# Mutating a minibinder against bacterial flavodoxin

Target, a bacterial flavodoxin: MIGIIYGSSMGNTEEAAQFLGENLGLENEVLNICDIDAQKINSFDKLIFGTSTWGSGDLQDDWDAFDFSALKLSGKTAAFFGMGDSESYSDEYCNGMAKLYDAVVAQGAKPVGEVSTDGYTFDGSDAVRNGKFIGLALDADNESDKTEGRILAWIEQIKPFFA

Starting binder, 85 residues: MSRRSRENEIREGQRRAAERALLFLAAAAVLRRRGRDEEAERYEEVGERLAGYNPDADLGDLLDRGAAMPDDEVERRVRRSFRGQ

Modelled complex:
């Protein structure tokens, strides 16, 4: 069973998570972190995590208040997506995703779903490691017309790890 | 991570959430003054949830401070702070 777990304050990350779940082509549950606890997250065999980024690069508030040490994800496949603002916060693009990634990986998850930086414009990001995004970067503020296409392409890339 | 370090990280997140709670509640107050009650309810729900993460936060104080914030300051801070969300 696949869990798509997101944290969202203004709804853009929620919309992306719902679109992802609808188009994944594999059985899944789409859940807001504010509605569940670690026991629910630990019940999934494979996970996809999503978050937004505050302007200074801070993690979304519901995730920021979450006790990640309660997660028991050793050996479980995990993929990540995140929102950012490539114009107003170009130096900290999708840094919330980087924080979520590090917190989840520290609990034993095995990350998949790196994305090329080709086609993105930004000045800096903690989510870029070894020349690639650690997950799917999305920008609902400046590039909303690209969100669905980016998600669909990402699905094709990650699906073999989730089947 | 030690128990004490984990507790410090949680408290830090809780404090940040309470600070943001004020802005959500201020935005809700502006919307209510303009008769946009349904939209205000969404902001209130988020603001109250965020305030609840900090056991030292006083929701009544946050509501009063939010309502007292001038509309133009609220709009300016919302435009800056909610980008990327």

The site on the target is mostly loops, including S8–G11, T53–G55, D58–Q60 and the stretch around D85 and Y89. It is rich in acidic residues, among them D58, D61, D62, D64 and D67, and offers nonpolar surface at M10, W54 and Y89. The binder faces it with helices 1, 2 and 4 and its C-terminal loop.

All structures and binding effects here are computed, not measured. Each mutant is made from the best design so far, called the reference, and compared with it. Mutations are always in the binder.

## R20→W

R20, in helix 1, lies against target W54 and D61 and forms salt bridges with D58 and D61. Benchmarked against the reference, the R20→W mutant ranks far lower for predicted binding. It cannot be placed on the target with confidence, so its contacts are unknown. A bulky, neutral ring is probably a poor substitute for a flexible cation among these carboxylates, and R20 stays.

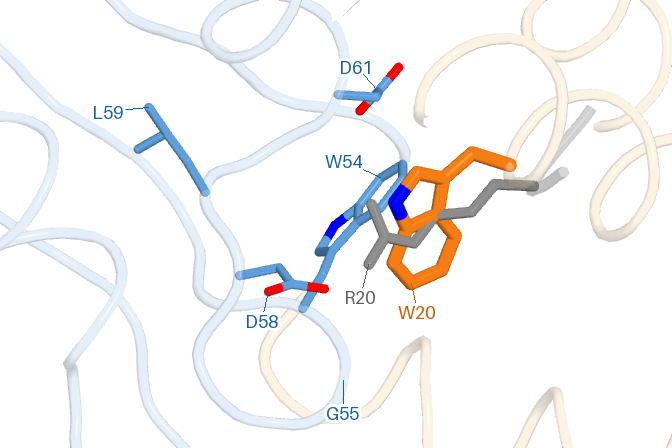
R20→W near target W54, D58 and D61, with the old side chain in gray, the new one in orange and target residues in blue. Here and below, any dashes link polar atoms that lie close in one sampled model; the discussion ignores those that don't recur across predictions.

## S81→V

S81, in helix 4, rests against target W54. If we introduce S81→V, predicted binding holds about steady. Valine touches the same tryptophan, and its extra nonpolar surface seems to add little. The reference keeps serine.

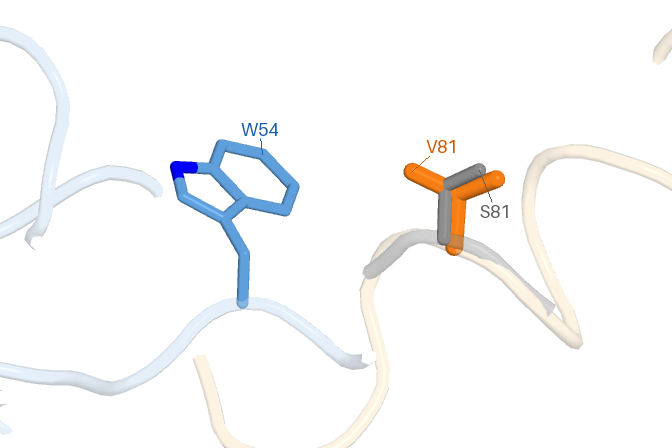
S81→V beside target W54.

## R83→K

R83, in the C-terminal loop, touches target D85, Y89 and D141, with a salt bridge to D85 and a hydrogen bond to N142. In comparison to the reference, the binder carrying R83→K shows essentially no change in predicted affinity. Lysine lies along target D85, S88 and Y89 without either polar link, which suggests those links are worth little. The mutation is not kept.

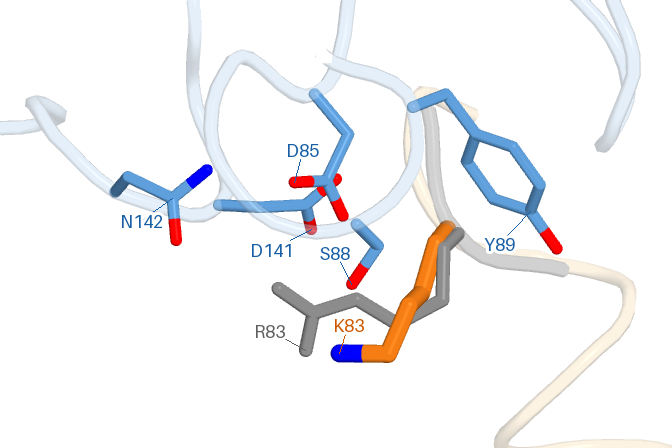
R83→K with target D85, S88, Y89, D141 and N142.

## D72→E

D72, in helix 4, makes no lasting contact with the target. The D72→E mutant ranks about level with the reference for predicted binding. Glutamate keeps the charge and also stays clear of the interface, so D72 remains.

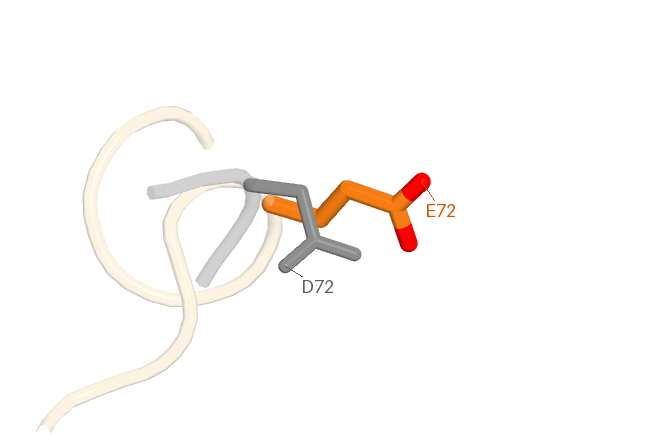
D72→E, with no target residue near enough to draw.

## Q85→F

Q85, the binder's last residue, hydrogen-bonds to target S9, S52 and the T53 backbone, pairs backbone to backbone with N12, and touches M10 and W54. With Q85→F introduced, we expect binding to stay much the same.

Phenylalanine finds no stable contact. Binder R83 leaves target D85 and Y89, and binder G84 loses its bond to D141. Meanwhile, binder R20 and R83 gain salt bridges to target D64 and D141 respectively, and binder F24 reaches target S9. These shifts may offset each other. Q85 is retained.

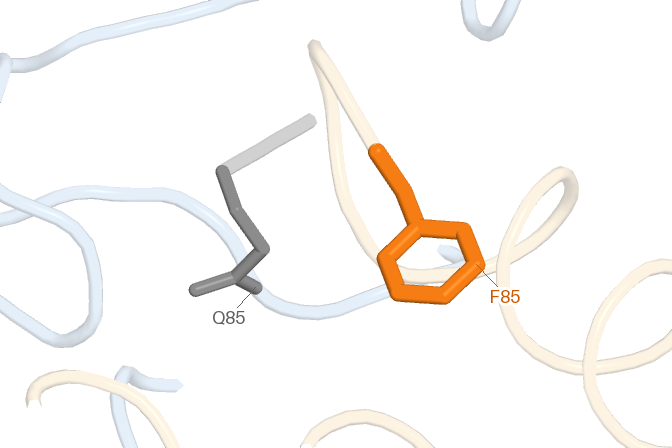
Q85→F, with the old binder laid onto the new pose and no target residue near enough to draw.

## R49→S

R49, in helix 2, touches target C34 and forms a salt bridge with D62. Compared with the reference, the binder carrying R49→S shows a large loss of predicted affinity. No reliable binding mode emerges. Serine has neither the charge nor the reach to replace the bridge, which likely helps anchor this helix. R49 stays.

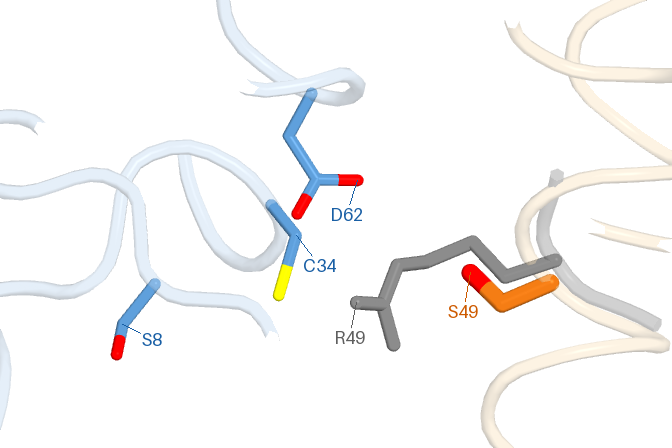
R49→S laid onto the earlier design's pose, near target S8, C34 and D62.

## R6→K

R6, early in helix 1, contacts target S69. Benchmarked against the reference, the R6→K mutant ranks about equally for predicted binding. Lysine keeps the contact and the charge, so either long basic residue appears to serve. The reference is unchanged.

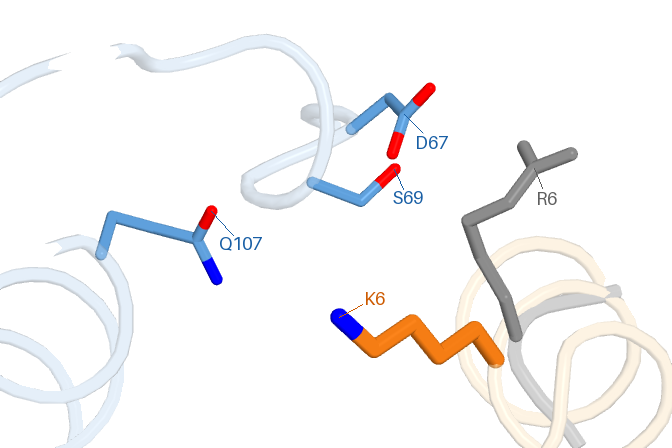
R6→K near target D67, S69 and Q107.

## R20→K

R20 pairs with target D58 and D61 while leaning on W54. If we introduce R20→K, modelled binding barely moves.

Lysine keeps the W54 contact and the D61 bridge but not the D58 bridge. Binder A17 gains contact with target D61, binder R83 bonds to target S88, and binder Q85 loses its backbone bond to target N12. Together with the tryptophan mutant, this suggests that a flexible positive charge near D61 is what counts. Arginine remains.

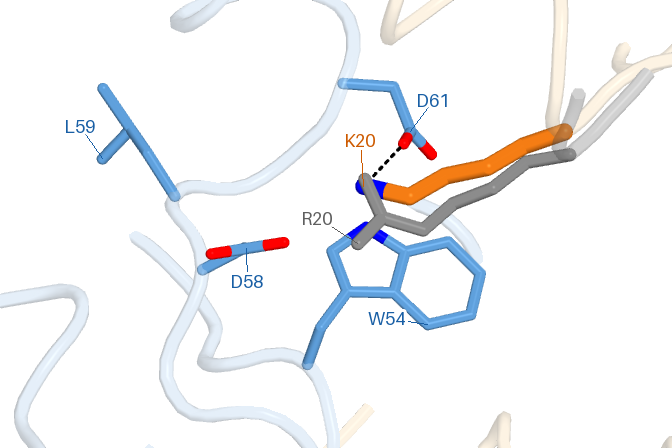
R20→K with target W54, D58, L59 and D61.

## R83→N

R83 stretches across target D85, Y89 and D141, bridging to D85 and bonding to N142. In comparison to the reference, the binder carrying R83→N shows a large gain in predicted affinity.

Asparagine touches target T53 and Y89, pairs its backbone with that of T53, and hydrogen-bonds to the backbones of G55 and D85. Binder R20 gains a bond to the target L59 backbone and a bridge to D64, and binder L23 meets target W54. Binder G84 and Q85 give up their contacts with target D141 and W54 respectively.

A short amide can apparently settle into these loops and satisfy their backbone groups in a way that arginine and lysine cannot. This mutant becomes the reference.

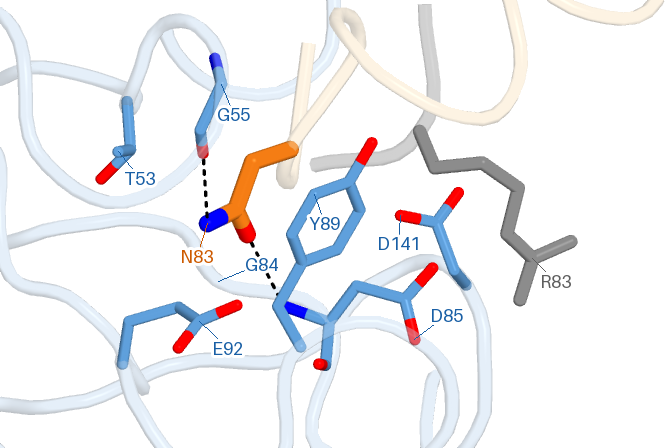
R83→N among target T53, G55, D85, Y89 and D141.

## E9→A

E9, in helix 1, has no persistent partner on the target. The E9→A mutant ranks roughly level with the reference for predicted binding. Alanine makes no contact either. Binder R6 gains a bridge to target D67 and binder F24 touches target D61, but with no evident benefit. E9 stays.

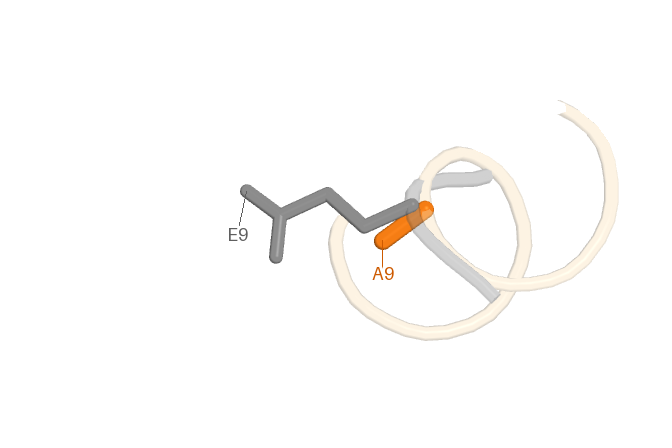
E9→A, with no target residue within drawing range.

## Y53→A

Y53, in helix 2, hydrogen-bonds to target D62 and covers D62 and A65. If we introduce Y53→A, the prediction is much looser binding. Alanine no longer reaches the target. Ring and hydroxyl go together, so either or both may account for the loss. Y53 is retained.

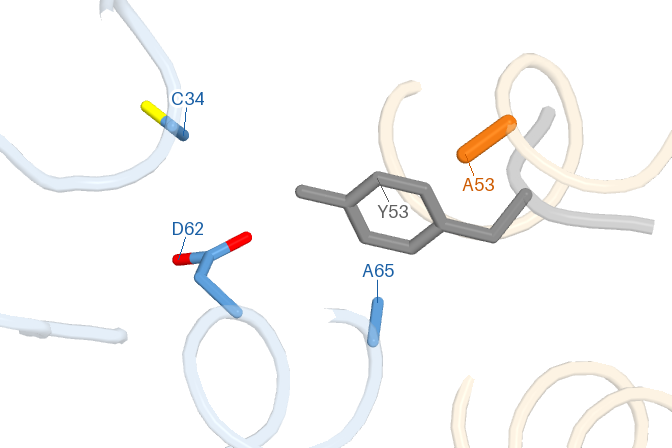
Y53→A near target C34, D62 and A65.

## N83→F

N83 bonds to the backbones of target T53, G55 and D85 and touches Y89. Compared with the reference, the binder carrying N83→F shows a steep drop in predicted affinity.

Phenylalanine lies against target D85, S88 and Y89, much as lysine does, and makes none of asparagine's bonds. Binder L23, V46 and R79 lose their links to target W54, S9 and Y89 respectively, although binder R20 and G84 regain theirs to target D58 and D141. The ring is probably too large for the recess and has no polar group to offer it. N83 stays.

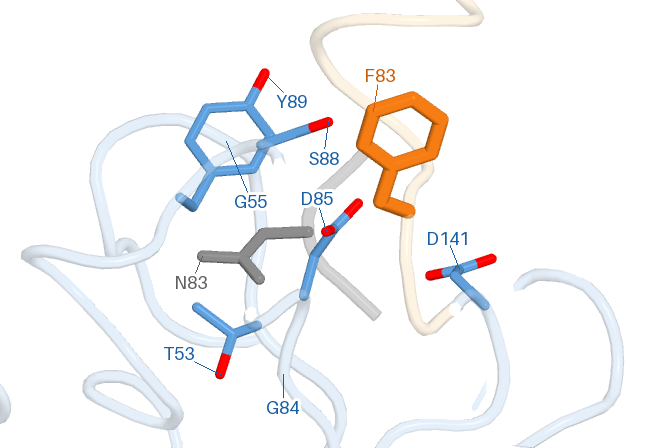
N83→F with target T53, G55, D85, S88 and Y89.

## L50→I

L50, in helix 2, sits against target D61. Benchmarked against the reference, the L50→I mutant ranks about the same for predicted binding. Isoleucine preserves the contact, and binder F24 also comes to touch D61. The branching of the side chain seems unimportant here, and leucine remains.

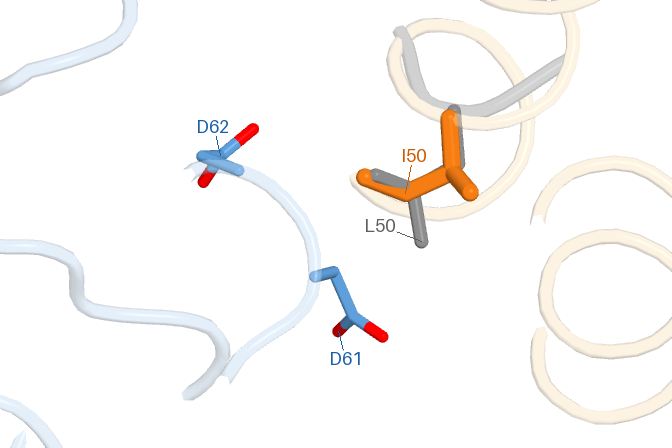
L50→I beside target D61 and D62.

## N83→I

N83 nestles between target T53 and Y89, bonding to the surrounding backbone. With N83→I introduced, we expect looser binding.

Isoleucine keeps the backbone pairing with target T53 and touches T53, G55, G84, D85 and Y89, but its side chain cannot hydrogen-bond. Binder R79, S81 and F82 lose their backbone bonds to target Y89, while binder G84 and Q85 gain bonds elsewhere. Compact size may explain why the penalty is milder than with phenylalanine, but the amide seems necessary for the full benefit. N83 is kept.

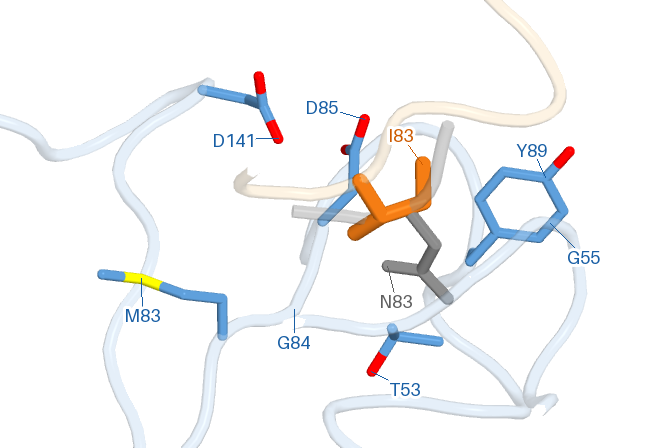
N83→I among target T53, G55, G84, D85 and Y89.

## F24→Y

F24, in helix 1, contacts target S9, M10 and W54. In comparison to the reference, the binder carrying F24→Y shows a gain in predicted affinity.

Tyrosine stays against target M10 and W54 and now touches and hydrogen-bonds to D61. Binder R6 also gains a bridge to target D67, but that appears with E9→A to no effect. The likelier cause is the added hydroxyl, which can engage the carboxylate while the ring keeps its nonpolar neighbors. This mutant becomes the reference.

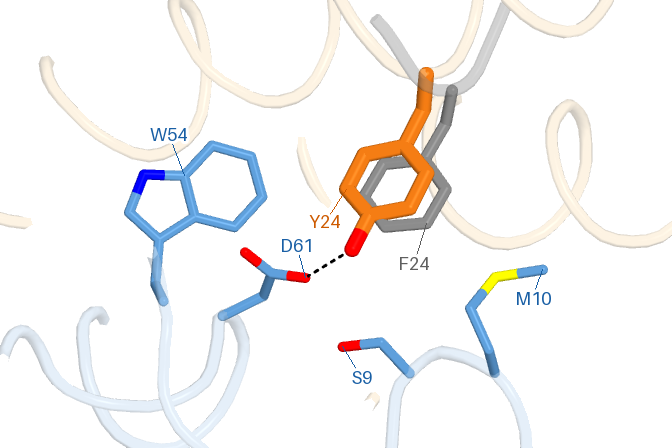
F24→Y with target S9, M10, W54 and D61.

## R49→F

R49 still bridges to target D62 and touches C34. The R49→F mutant ranks far below the reference for predicted binding, and its position on the target is uncertain. With a small polar residue and a large nonpolar one both faring badly, the missing positive charge is the most plausible common cause. R49 stays.

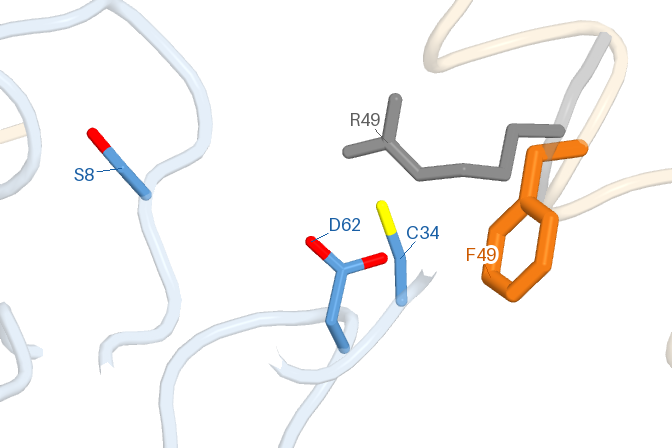
R49→F laid onto the earlier design's pose, near target S8, C34 and D62.

## Q85→Y

In the current reference, Q85 bonds to target S9, S52 and the T53 backbone, touches M10, and pairs its backbone with M10, G11 and N12. If we introduce Q85→Y, the prediction is much tighter binding.

Tyrosine keeps the backbone bonds to target G11 and N12, fits among S9, M10, S52, T53, W54, Q60 and D61, and hydrogen-bonds to D61. Binder Y24 loses contact with target W54. The ring seems to fill a pocket while its hydroxyl secures it. Phenylalanine's lack of effect fits that reading, though it is tested before N83 and Y24 are present, so the hydroxyl's role is not isolated. This mutant becomes the reference.

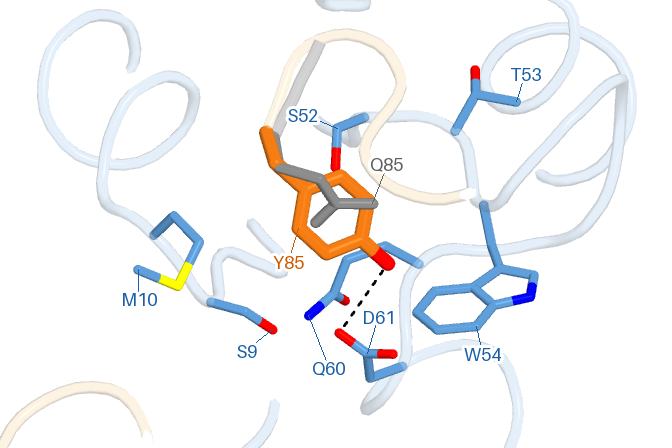
Q85→Y among target S9, M10, S52, T53, W54, Q60 and D61.

## R16→Y

R16, in helix 1, forms a salt bridge with target D64. Compared with the reference, the binder carrying R16→Y shows a loss of predicted affinity. Tyrosine hydrogen-bonds to target W54 and D58 instead, and these bonds apparently do not repay the lost charge pair. R16 is retained.

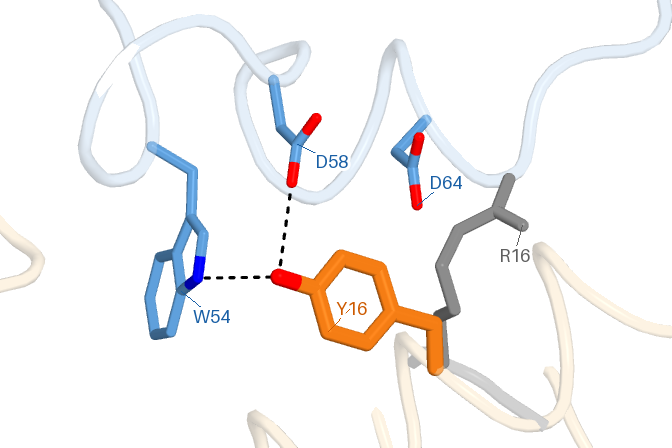
R16→Y with target W54, D58 and D64.

## The final design

The best design carries F24→Y + R83→N + Q85→Y. It ranks far above the starting binder for predicted binding, and its interface is modelled with confidence.

Final sequence: MSRRSRENEIREGQRRAAERALLYLAAAAVLRRRGRDEEAERYEEVGERLAGYNPDADLGDLLDRGAAMPDDEVERRVRRSFNGY

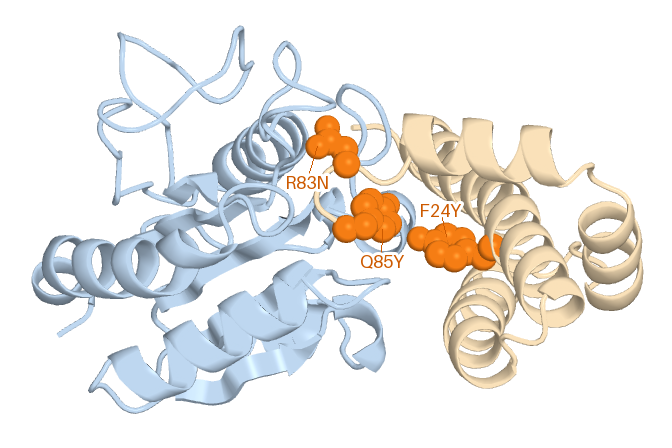
The final complex, with the target in pale blue, the binder in pale orange and the side chains that differ from the start as orange spheres.

## What this target wants

The predictions favor positive charge facing the target's acidic stretch: binder R16 at target D64, arginine or lysine at binder position 20 near target D61, and binder R49 at target D62. Every neutral replacement tried at these positions lowers predicted binding, even one that makes new hydrogen bonds.

They also favor tyrosine where a ring can rest on the target and bond to a carboxylate. Binder Y24 and Y85 do this at target D61, next to M10, and binder Y53 does it at target D62. Phenylalanine appears less useful at 24 and 85, and trimming Y53 to alanine is best avoided.

At binder position 83, the preferred side chain is a short amide that bonds to the target's loop backbone near G55. Long basic and nonpolar residues both do less well there. The modest changes tried at binder positions 6, 9, 50, 72 and 81 make little predicted difference.